# A nanobody against a DUF2553 family protein

The target is a DUF2553 family protein from Xylanibacillus composti, and the binder is a nanobody of 126 residues.

Target sequence: MQIHIEQASMERTEDKRFVGKVYVRVEGHKQPYEIIVDSKNMKDWGYALYFQRDSGPEEEIDALDAYIDEHEDVFERIVQAAKDAYQEGKERD

Starting nanobody: QVQLVESGGGLVQAGGSLRLSCAASGRTLDTYTMGWFRQAPGKEREIVGAIGPEPGNKYYADSVRGRVTISRDYAQNTVYLQMNSLKPEDTAVYYCAAGNVPLEDFMRDPDLVDYWGQGTQVTVSS

Predicted complex (target, then binder):
């Protein structure tokens, strides 16, 4: 499965959590996705997966969910994109 | 009147697996976000994971990601939590929860939960 990270951002909330939003496309899938990652410590990450805009095929989002669950390196790549966006935001400010 | 009944808790050795079930009765909750919270002695109740009404709409908390899977059976009006690679730190009372709110609100604020189950004990021994 080929996953393309289109955009990433991360913010720190009022309760001191880091919340990242990562937008991805999968080659051959009909709709793009939004992935939310969250953490108190930048080490252990919560994860949620949505269609970015319009709902696509259920079998396609389920396949992506299973793929990320089976491939920790893909999950780490997604988290790193959000982390990089956070650091870039701090350096510009 | 909606009731949420958890089952599948118990004693398990570290590294083991359990499957929790939450059966809803009283009405269909197909527009609800449903999920699981847990509370260990002396700790605040924390979310474990949630599943929303839309396809692929799932959340897993940082403490359990990669070790749990949440699923929903609409025909049985039931939500499941499969827990693998269990650790002593997973020892807690696990509560099923349902709220008529989006997943992102449900996972952030337990005050938005409409219905709570009675809880099921999970104990992980070393």
């Amino acid at each position: 499965m080929q996953i393309h990270i289109e955009q990433a951002s991360m913010e720190r909330t009022e309760d001191k959590r880091f919340v990242g939003k990562v937008y991805v496309r999968v080659e051959g899938h009909k709709q793009p996705y939004e992935i939310i990652v969250d953490s108190k410590n930048m080490k252990d990450w919560g994860y949620a997966l949505y269609f970015q805009r319009d709902s696509g095929p259920e079998e396609e989002i389920d396949a992506l969910d299973a793929y990320i669950d089976e491939h920790e390196d893909v999950f780490e790549r997604i988290v790193q994109a959000a982390k990089d966006a956070y650091q870039e935001g701090k350096e510009r400010d | 009147q909606v009731q949420l009944v958890e089952s599948g808790g118990g004693l398990v050795q570290a590294g083991g697996s359990l499957r929790l079930s939450c059966a809803a009765s009283g009405r269909t909750l197909d527009t609800y976000t449903m999920g699981w919270f847990r509370q260990a002695p002396g700790k605040e109740r924390e979310i474990v994971g949630a599943i929303g009404p839309e396809p692929g709409n799932k959340y897993y908390a940082d403490s359990v990601r990669g070790r749990v899977t949440i699923s929903r059976d609409y025909a049985q009006n039931t939500v499941y939590l499969q827990m693998n690679s269990l650790k002593p730190e997973d020892t807690a009372v696990y509560y099923c929860a349902a709220g008529n709110v989006p997943l992102e609100d449900f996972m952030r604020d337990p005050d938005l939960v409409d219905y709570w189950g009675q809880g099921t004990q999970v104990t992980v021994s070393s």

The site includes a target strand running through Tyr47, Ala48 and Tyr50, along with helical segments bearing the acidic Glu58, Asp65 and Glu72. The nanobody meets it with CDR2, adjacent framework residues and part of CDR3.

Every structure and binding outcome here is computed, and nothing has been measured. Residues are numbered sequentially along each chain, not by an antibody scheme. All edits are in the nanobody, and each mutant is compared with the working design, the best one up to that point.

## 1. N57L, K58L and Y59L

With N57L, K58L and Y59L in CDR2, predicted binding is weaker. In the starting nanobody, Asn57 rests on target Tyr50, Lys58 forms a salt bridge with target Asp65, and Tyr59 hydrogen-bonds to target Asp38 while lying over Gly46, Tyr47 and Ala48. Leucine can supply neither polar interaction, a plausible cost, although the mutant has no reliable pose to confirm it.

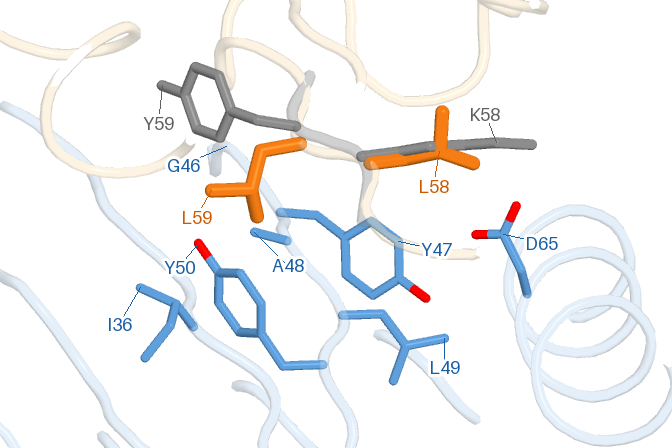
Y59L and K58L, laid onto the earlier pose, with old side chains gray, new ones orange, and target residues including Tyr47, Tyr50 and Asp65 blue. Dashes in these pictures mark polar contacts in a single prediction; some don't hold up in repeat predictions, and the text doesn't count them.

## 2. P55W

The CDR2 edit P55W weakens predicted binding. The nanobody's Pro55 sits against target Glu58, whereas the tryptophan mutant cannot be placed with confidence. A large indole may fit poorly in this version of the loop, or the loop may miss proline's rigidity.

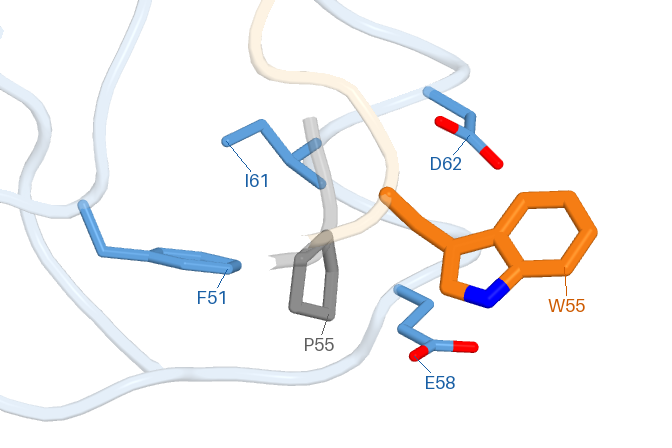
P55W beside target Phe51, Glu58, Ile61 and Asp62.

## 3. Y59F

Predicted binding is weaker for Y59F. The edit keeps the nanobody's aromatic ring and removes only the hydroxyl, the group able to hydrogen-bond to target Asp38. No dependable pose remains, which suggests that the starting interface relies on that bond.

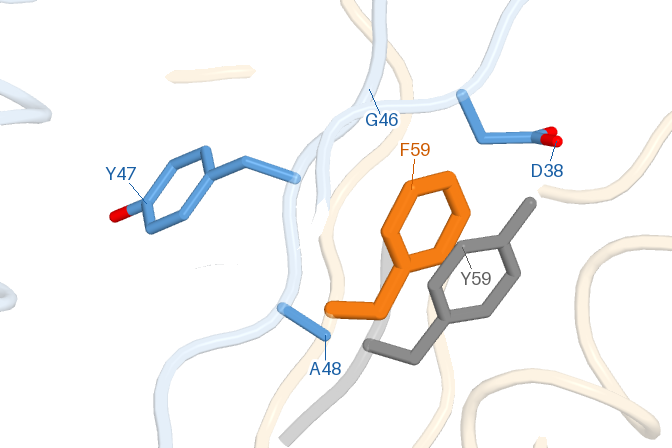
Y59F with target Asp38, Gly46, Tyr47 and Ala48.

## 4. Y59M

Y59M also gives weaker predicted binding, and its pose is uncertain. Methionine offers neither a hydroxyl for target Asp38 nor a flat ring to cover target Gly46 through Ala48. Hydrophobic bulk alone seems a poor substitute for the nanobody's tyrosine.

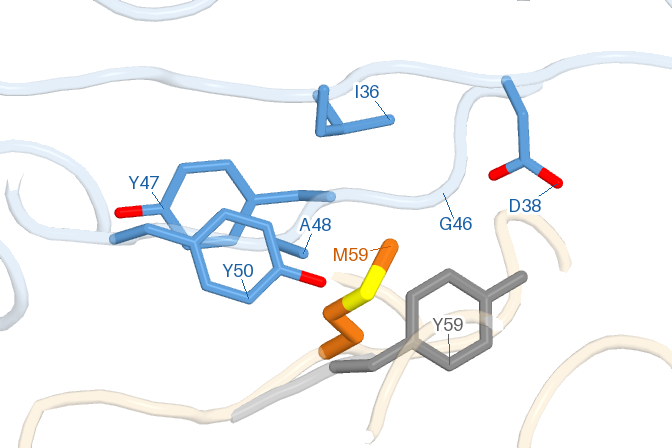
Y59M, laid onto the earlier pose, near target Asp38, Tyr47 and Ala48.

## 5. R108K

When CDR3 receives R108K, predicted binding is weaker and the pose becomes unreliable. The nanobody's Arg108 has no persistent contact with the target, and lysine preserves its charge. The contacts leave this result unexplained.

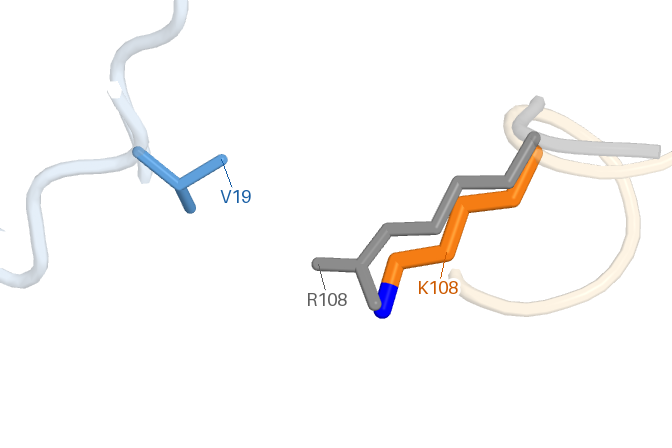
R108K with target Val19.

## 6. G56A, Y59V and L103Q

Combining G56A and Y59V in CDR2 with L103Q in CDR3 weakens predicted binding. Before the edits, the nanobody's Gly56 just grazes target Leu49, Ile61 and Asp62, and its Leu103 leans on target Tyr50. The mutant adds a methyl at the first position, makes the second polar and gives up the Tyr59 bond to target Asp38. It has no settled pose, and any of these changes could be responsible.

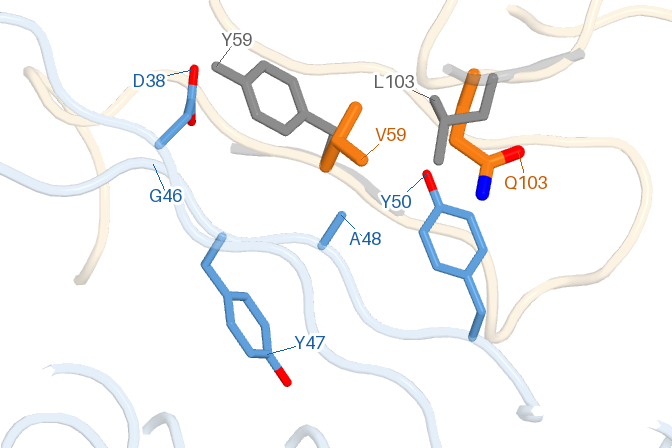
Y59V and L103Q, laid onto the earlier pose, near target Asp38, Tyr47 and Tyr50.

## 7. G56L, K58S and Y59Q

For the CDR2 edits G56L, K58S and Y59Q, predicted binding is weaker. Leucine needs room that glycine does not, serine cannot form a salt bridge with target Asp65, and glutamine lacks a ring to lay on the target strand. These are possible causes only, since no trustworthy pose emerges. The starting nanobody remains the working design.

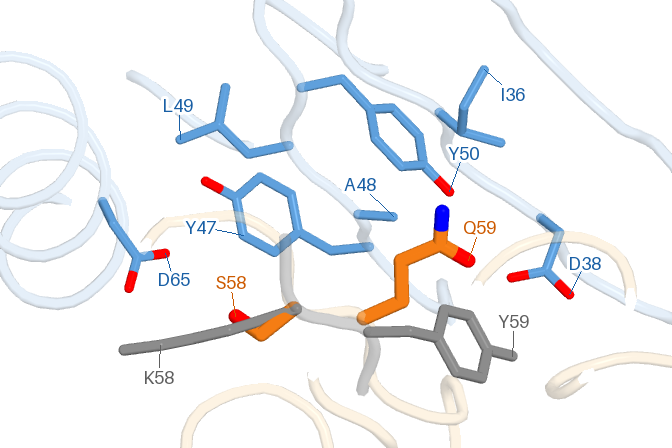
Y59Q and K58S, laid onto the earlier pose, near target Asp38, Tyr47 and Asp65.

## 8. E104R

E104R, in CDR3, makes predicted binding much stronger. The nanobody's Glu104 only brushes target Tyr50, while Arg104 packs against that ring and forms a salt bridge with target Glu34. Reversing the charge probably turns an unfavorable approach to an acidic patch into an attraction, with arginine's long side chain adding contact area. This mutant becomes the working design.

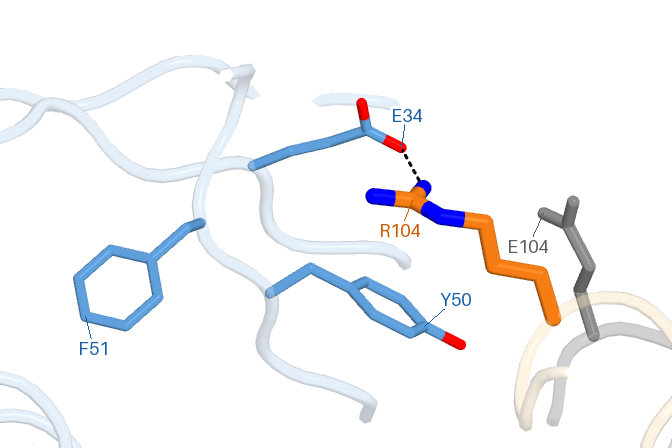
E104R with target Glu34, Tyr50 and Phe51.

## 9. P55Y, N57S and N100W

With P55Y and N57S in CDR2 and N100W in CDR3, predicted binding is much stronger. Nanobody residue 55 exchanges its contact with target Glu58 for packing on target Phe51 and Ser55. The nanobody's Ser57 keeps the contact with target Tyr50, and its Trp100, like the asparagine it replaces, has no lasting target contact.

Unedited positions adjust too. The nanobody's Lys58 gains a salt bridge with target Asp62, and both Lys58 and Tyr60 make new contacts with target Asp65, the latter a hydrogen bond. Meanwhile its Tyr59 loses touch with target Asp38 and Gly46, so the Asp38 bond appears dispensable in this arrangement. No single edit can be credited, and all three are carried forward.

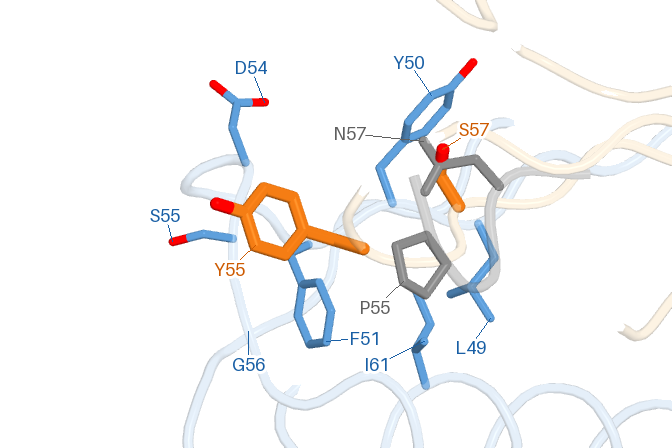
P55Y and N57S among target Tyr50, Phe51, Ser55 and Ile61.

## 10. Y55R

Y55R weakens predicted binding. The nanobody's Arg55 touches the same target residues as Tyr55, namely Phe51 and Ser55, so the contacts do not settle why. A tyrosine ring may suit target Phe51 better than a flexible, charged chain does. Added positive charge is not automatically favored, even on an acidic target.

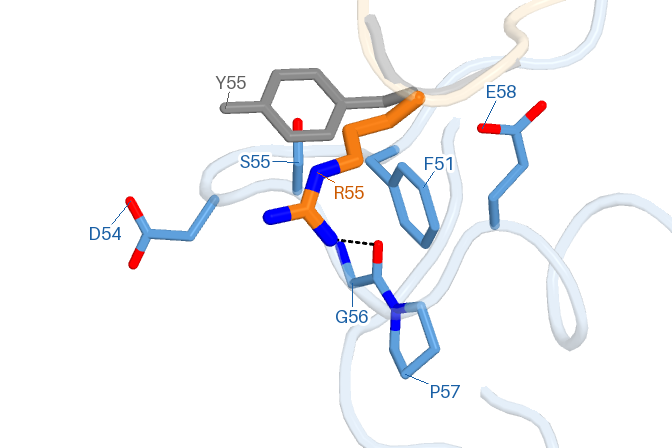
Y55R near target Phe51, Asp54, Ser55 and Glu58.

## 11. S57L

Predicted binding is much weaker with S57L. The nanobody's Ser57 fits against target Tyr50, but the leucine mutant has no convincing pose. Serine and asparagine both allow a pose here, while both mutants with leucine lack one, suggesting that the position accepts a compact polar group more readily than a branched hydrophobic one.

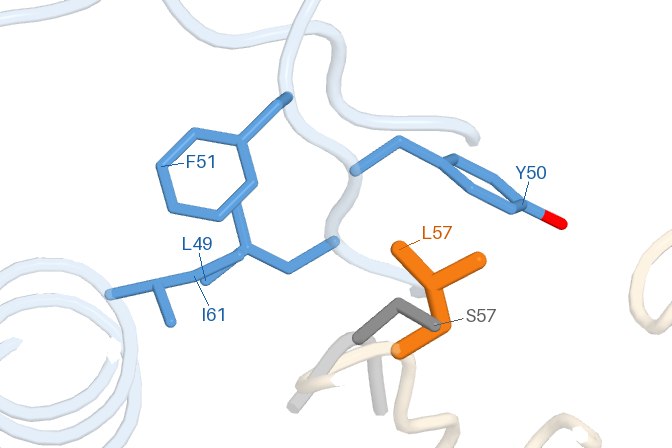
S57L with target Leu49, Tyr50, Phe51 and Ile61.

## 12. Y32H, G99A and L112S

Y32H in CDR1, together with G99A and L112S in CDR3, strengthens predicted binding. None of these nanobody positions holds a steady contact with the target, before or after. However, the nanobody's Arg104 gains a second salt bridge, to target Asp54. The edits may act indirectly by shaping CDR3, though their separate roles are unknown. All three enter the working design.

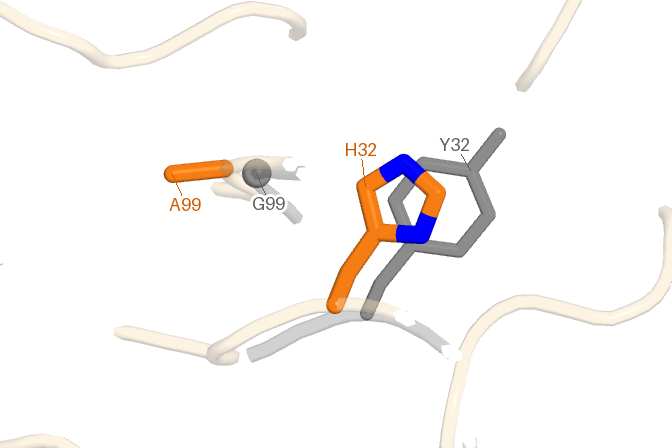
Y32H and G99A, with no target residue close enough to be drawn.

## 13. Y55P, S57N and R104E

Y55P, S57N and R104E restore three starting residues, and predicted binding is much weaker. Nanobody residue 55 leaves target Phe51, Asp54 and Ser55 for Glu58, while Asn57 stays on target Tyr50. The nanobody's Glu104 barely reaches Tyr50 and loses arginine's salt bridges to target Glu34 and Asp54, as well as its hydrogen bond to the Phe51 backbone.

The nanobody's Lys58 regains a salt bridge with target Asp65, but its Tyr60 loses contact with that residue. The retained edits outside the interface evidently cannot compensate, and the working design is unchanged.

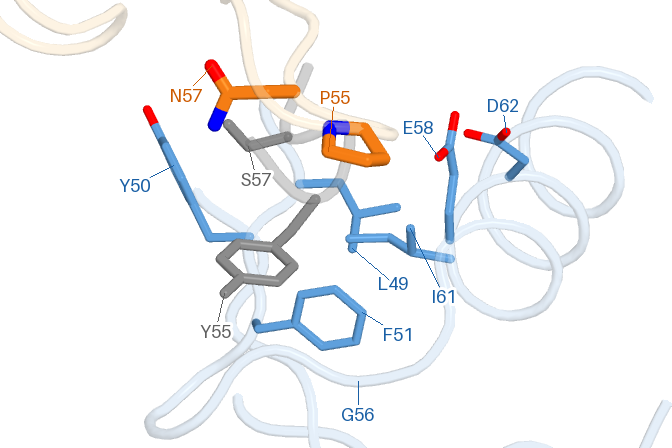
Y55P and S57N near target Tyr50, Phe51 and Glu58.

## 14. Y55S, S57N and L103V

The mutant with Y55S, S57N and L103V has much weaker predicted binding. The nanobody's Ser55 still meets target Phe51 but, unlike tyrosine, misses target Asp54 and Ser55. Its Asn57 and Val103 both stay on target Tyr50, and Asn57 even adds a hydrogen bond to the target Phe51 backbone.

Elsewhere, the nanobody's Arg104 loses its salt bridge to target Asp54, and framework Thr69 parts from target Asp69. Reduced packing and the lost charge pair plausibly outweigh the new bond.

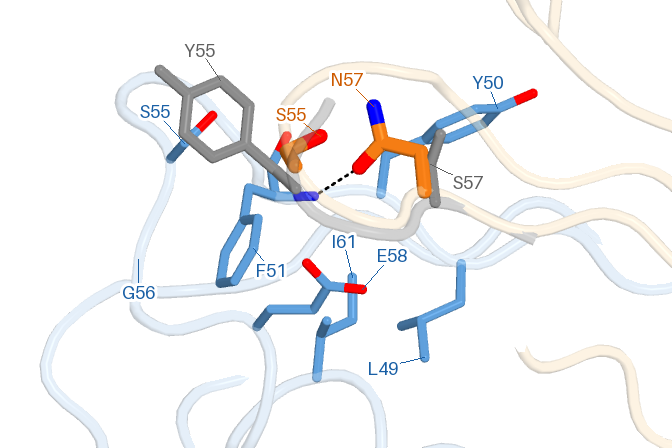
Y55S and S57N near target Tyr50, Phe51 and Ser55.

## 15. Y55R, K58Q and R104V

Together, Y55R, K58Q and R104V leave predicted binding much weaker, with no credible pose. Y55R is already unfavorable alone. The other edits remove the charges that pair nanobody Lys58 with target Asp62, and nanobody Arg104 with target Glu34 and Asp54, which probably adds to the loss.

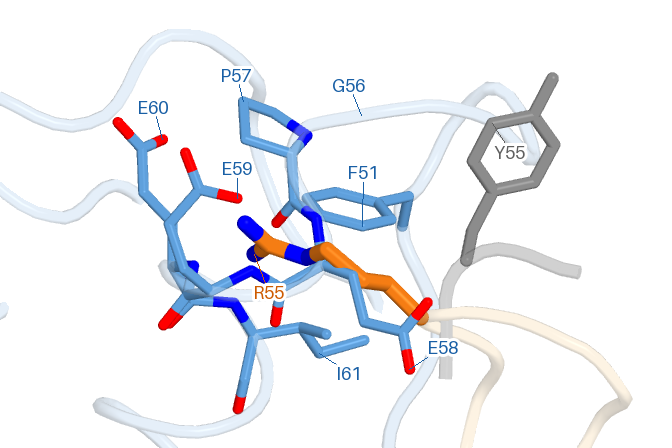
Y55R, laid onto the earlier pose, near target Phe51, Glu58 and Ile61.

## 16. Y55P, R104P and S112D

Predicted binding is much weaker for Y55P, R104P and S112D. The prolines remove the nanobody's ring on target Phe51 and its salt bridges to target Glu34 and Asp54, and Pro104 may also distort CDR3. Nanobody residue 112 has no stable target contact to lose. With the pose unresolved, the three effects cannot be separated.

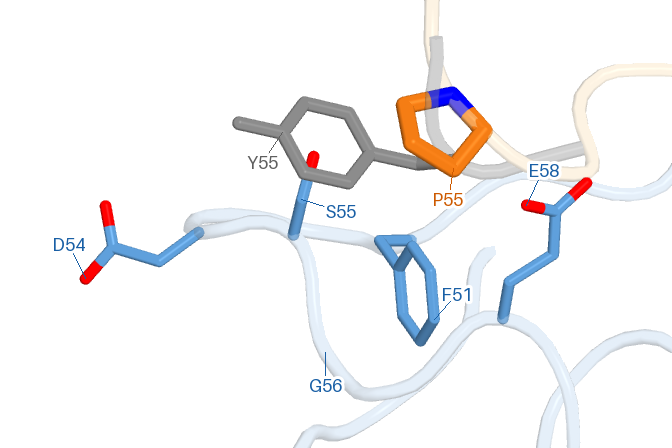
Y55P near target Phe51, Asp54, Ser55 and Glu58.

## The resulting design

The best design overall is mutant 12, which carries Y32H, P55Y, N57S, G99A, N100W, E104R and L112S. Its predicted binding is much stronger than that of the starting nanobody, and its interface is modelled with confidence.

Final nanobody: QVQLVESGGGLVQAGGSLRLSCAASGRTLDTHTMGWFRQAPGKEREIVGAIGPEYGSKYYADSVRGRVTISRDYAQNTVYLQMNSLKPEDTAVYYCAAAWVPLRDFMRDPDSVDYWGQGTQVTVSS

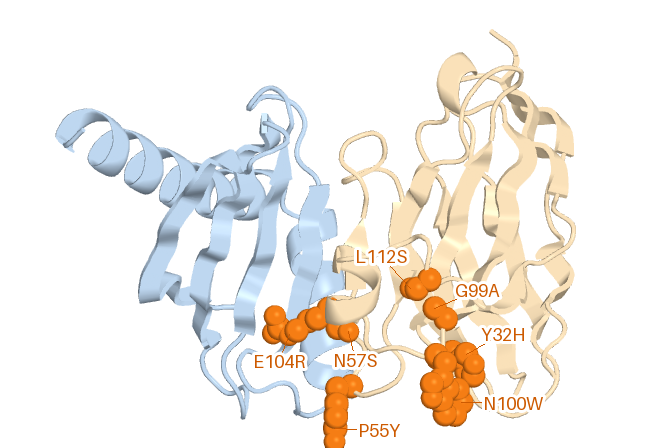
The final complex, with the target pale blue, the nanobody pale orange and side chains that differ from the start as orange spheres.

## What this target wants from a binder

The predictions favor positive charge placed where it can pair with the target's acidic residues. The clearest case is nanobody Arg104, which reaches target Glu34 and Asp54 while packing on Tyr50. Nanobody Lys58 similarly pairs with target Asp62. Around target Tyr50 and Phe51, the favored binder has tyrosine at 55, a small polar serine at 57 and leucine at 103, although the last is never edited alone. Its Tyr59 rests on target Ala48, and no replacement tried in the starting design is favored.

The backbones of nanobody Lys58 and Tyr60 hydrogen-bond to those of target Leu49 and Tyr47. The nanobody framework adds salt bridges from Asp62 to target Arg17, Arg65 to target Glu72 and Arg72 to target Glu58, and hydrogen bonds from Tyr60 to target Asp65 and Tyr74 to target Glu58. These framework contacts are modelled but untested by edits.

In the binder, the predictions argue against glutamate at 104, leucine at 57, arginine at 55 and, at least in the starting loop, tryptophan at 55. They also counsel care away from the interface, where even the conservative R108K weakens predicted binding.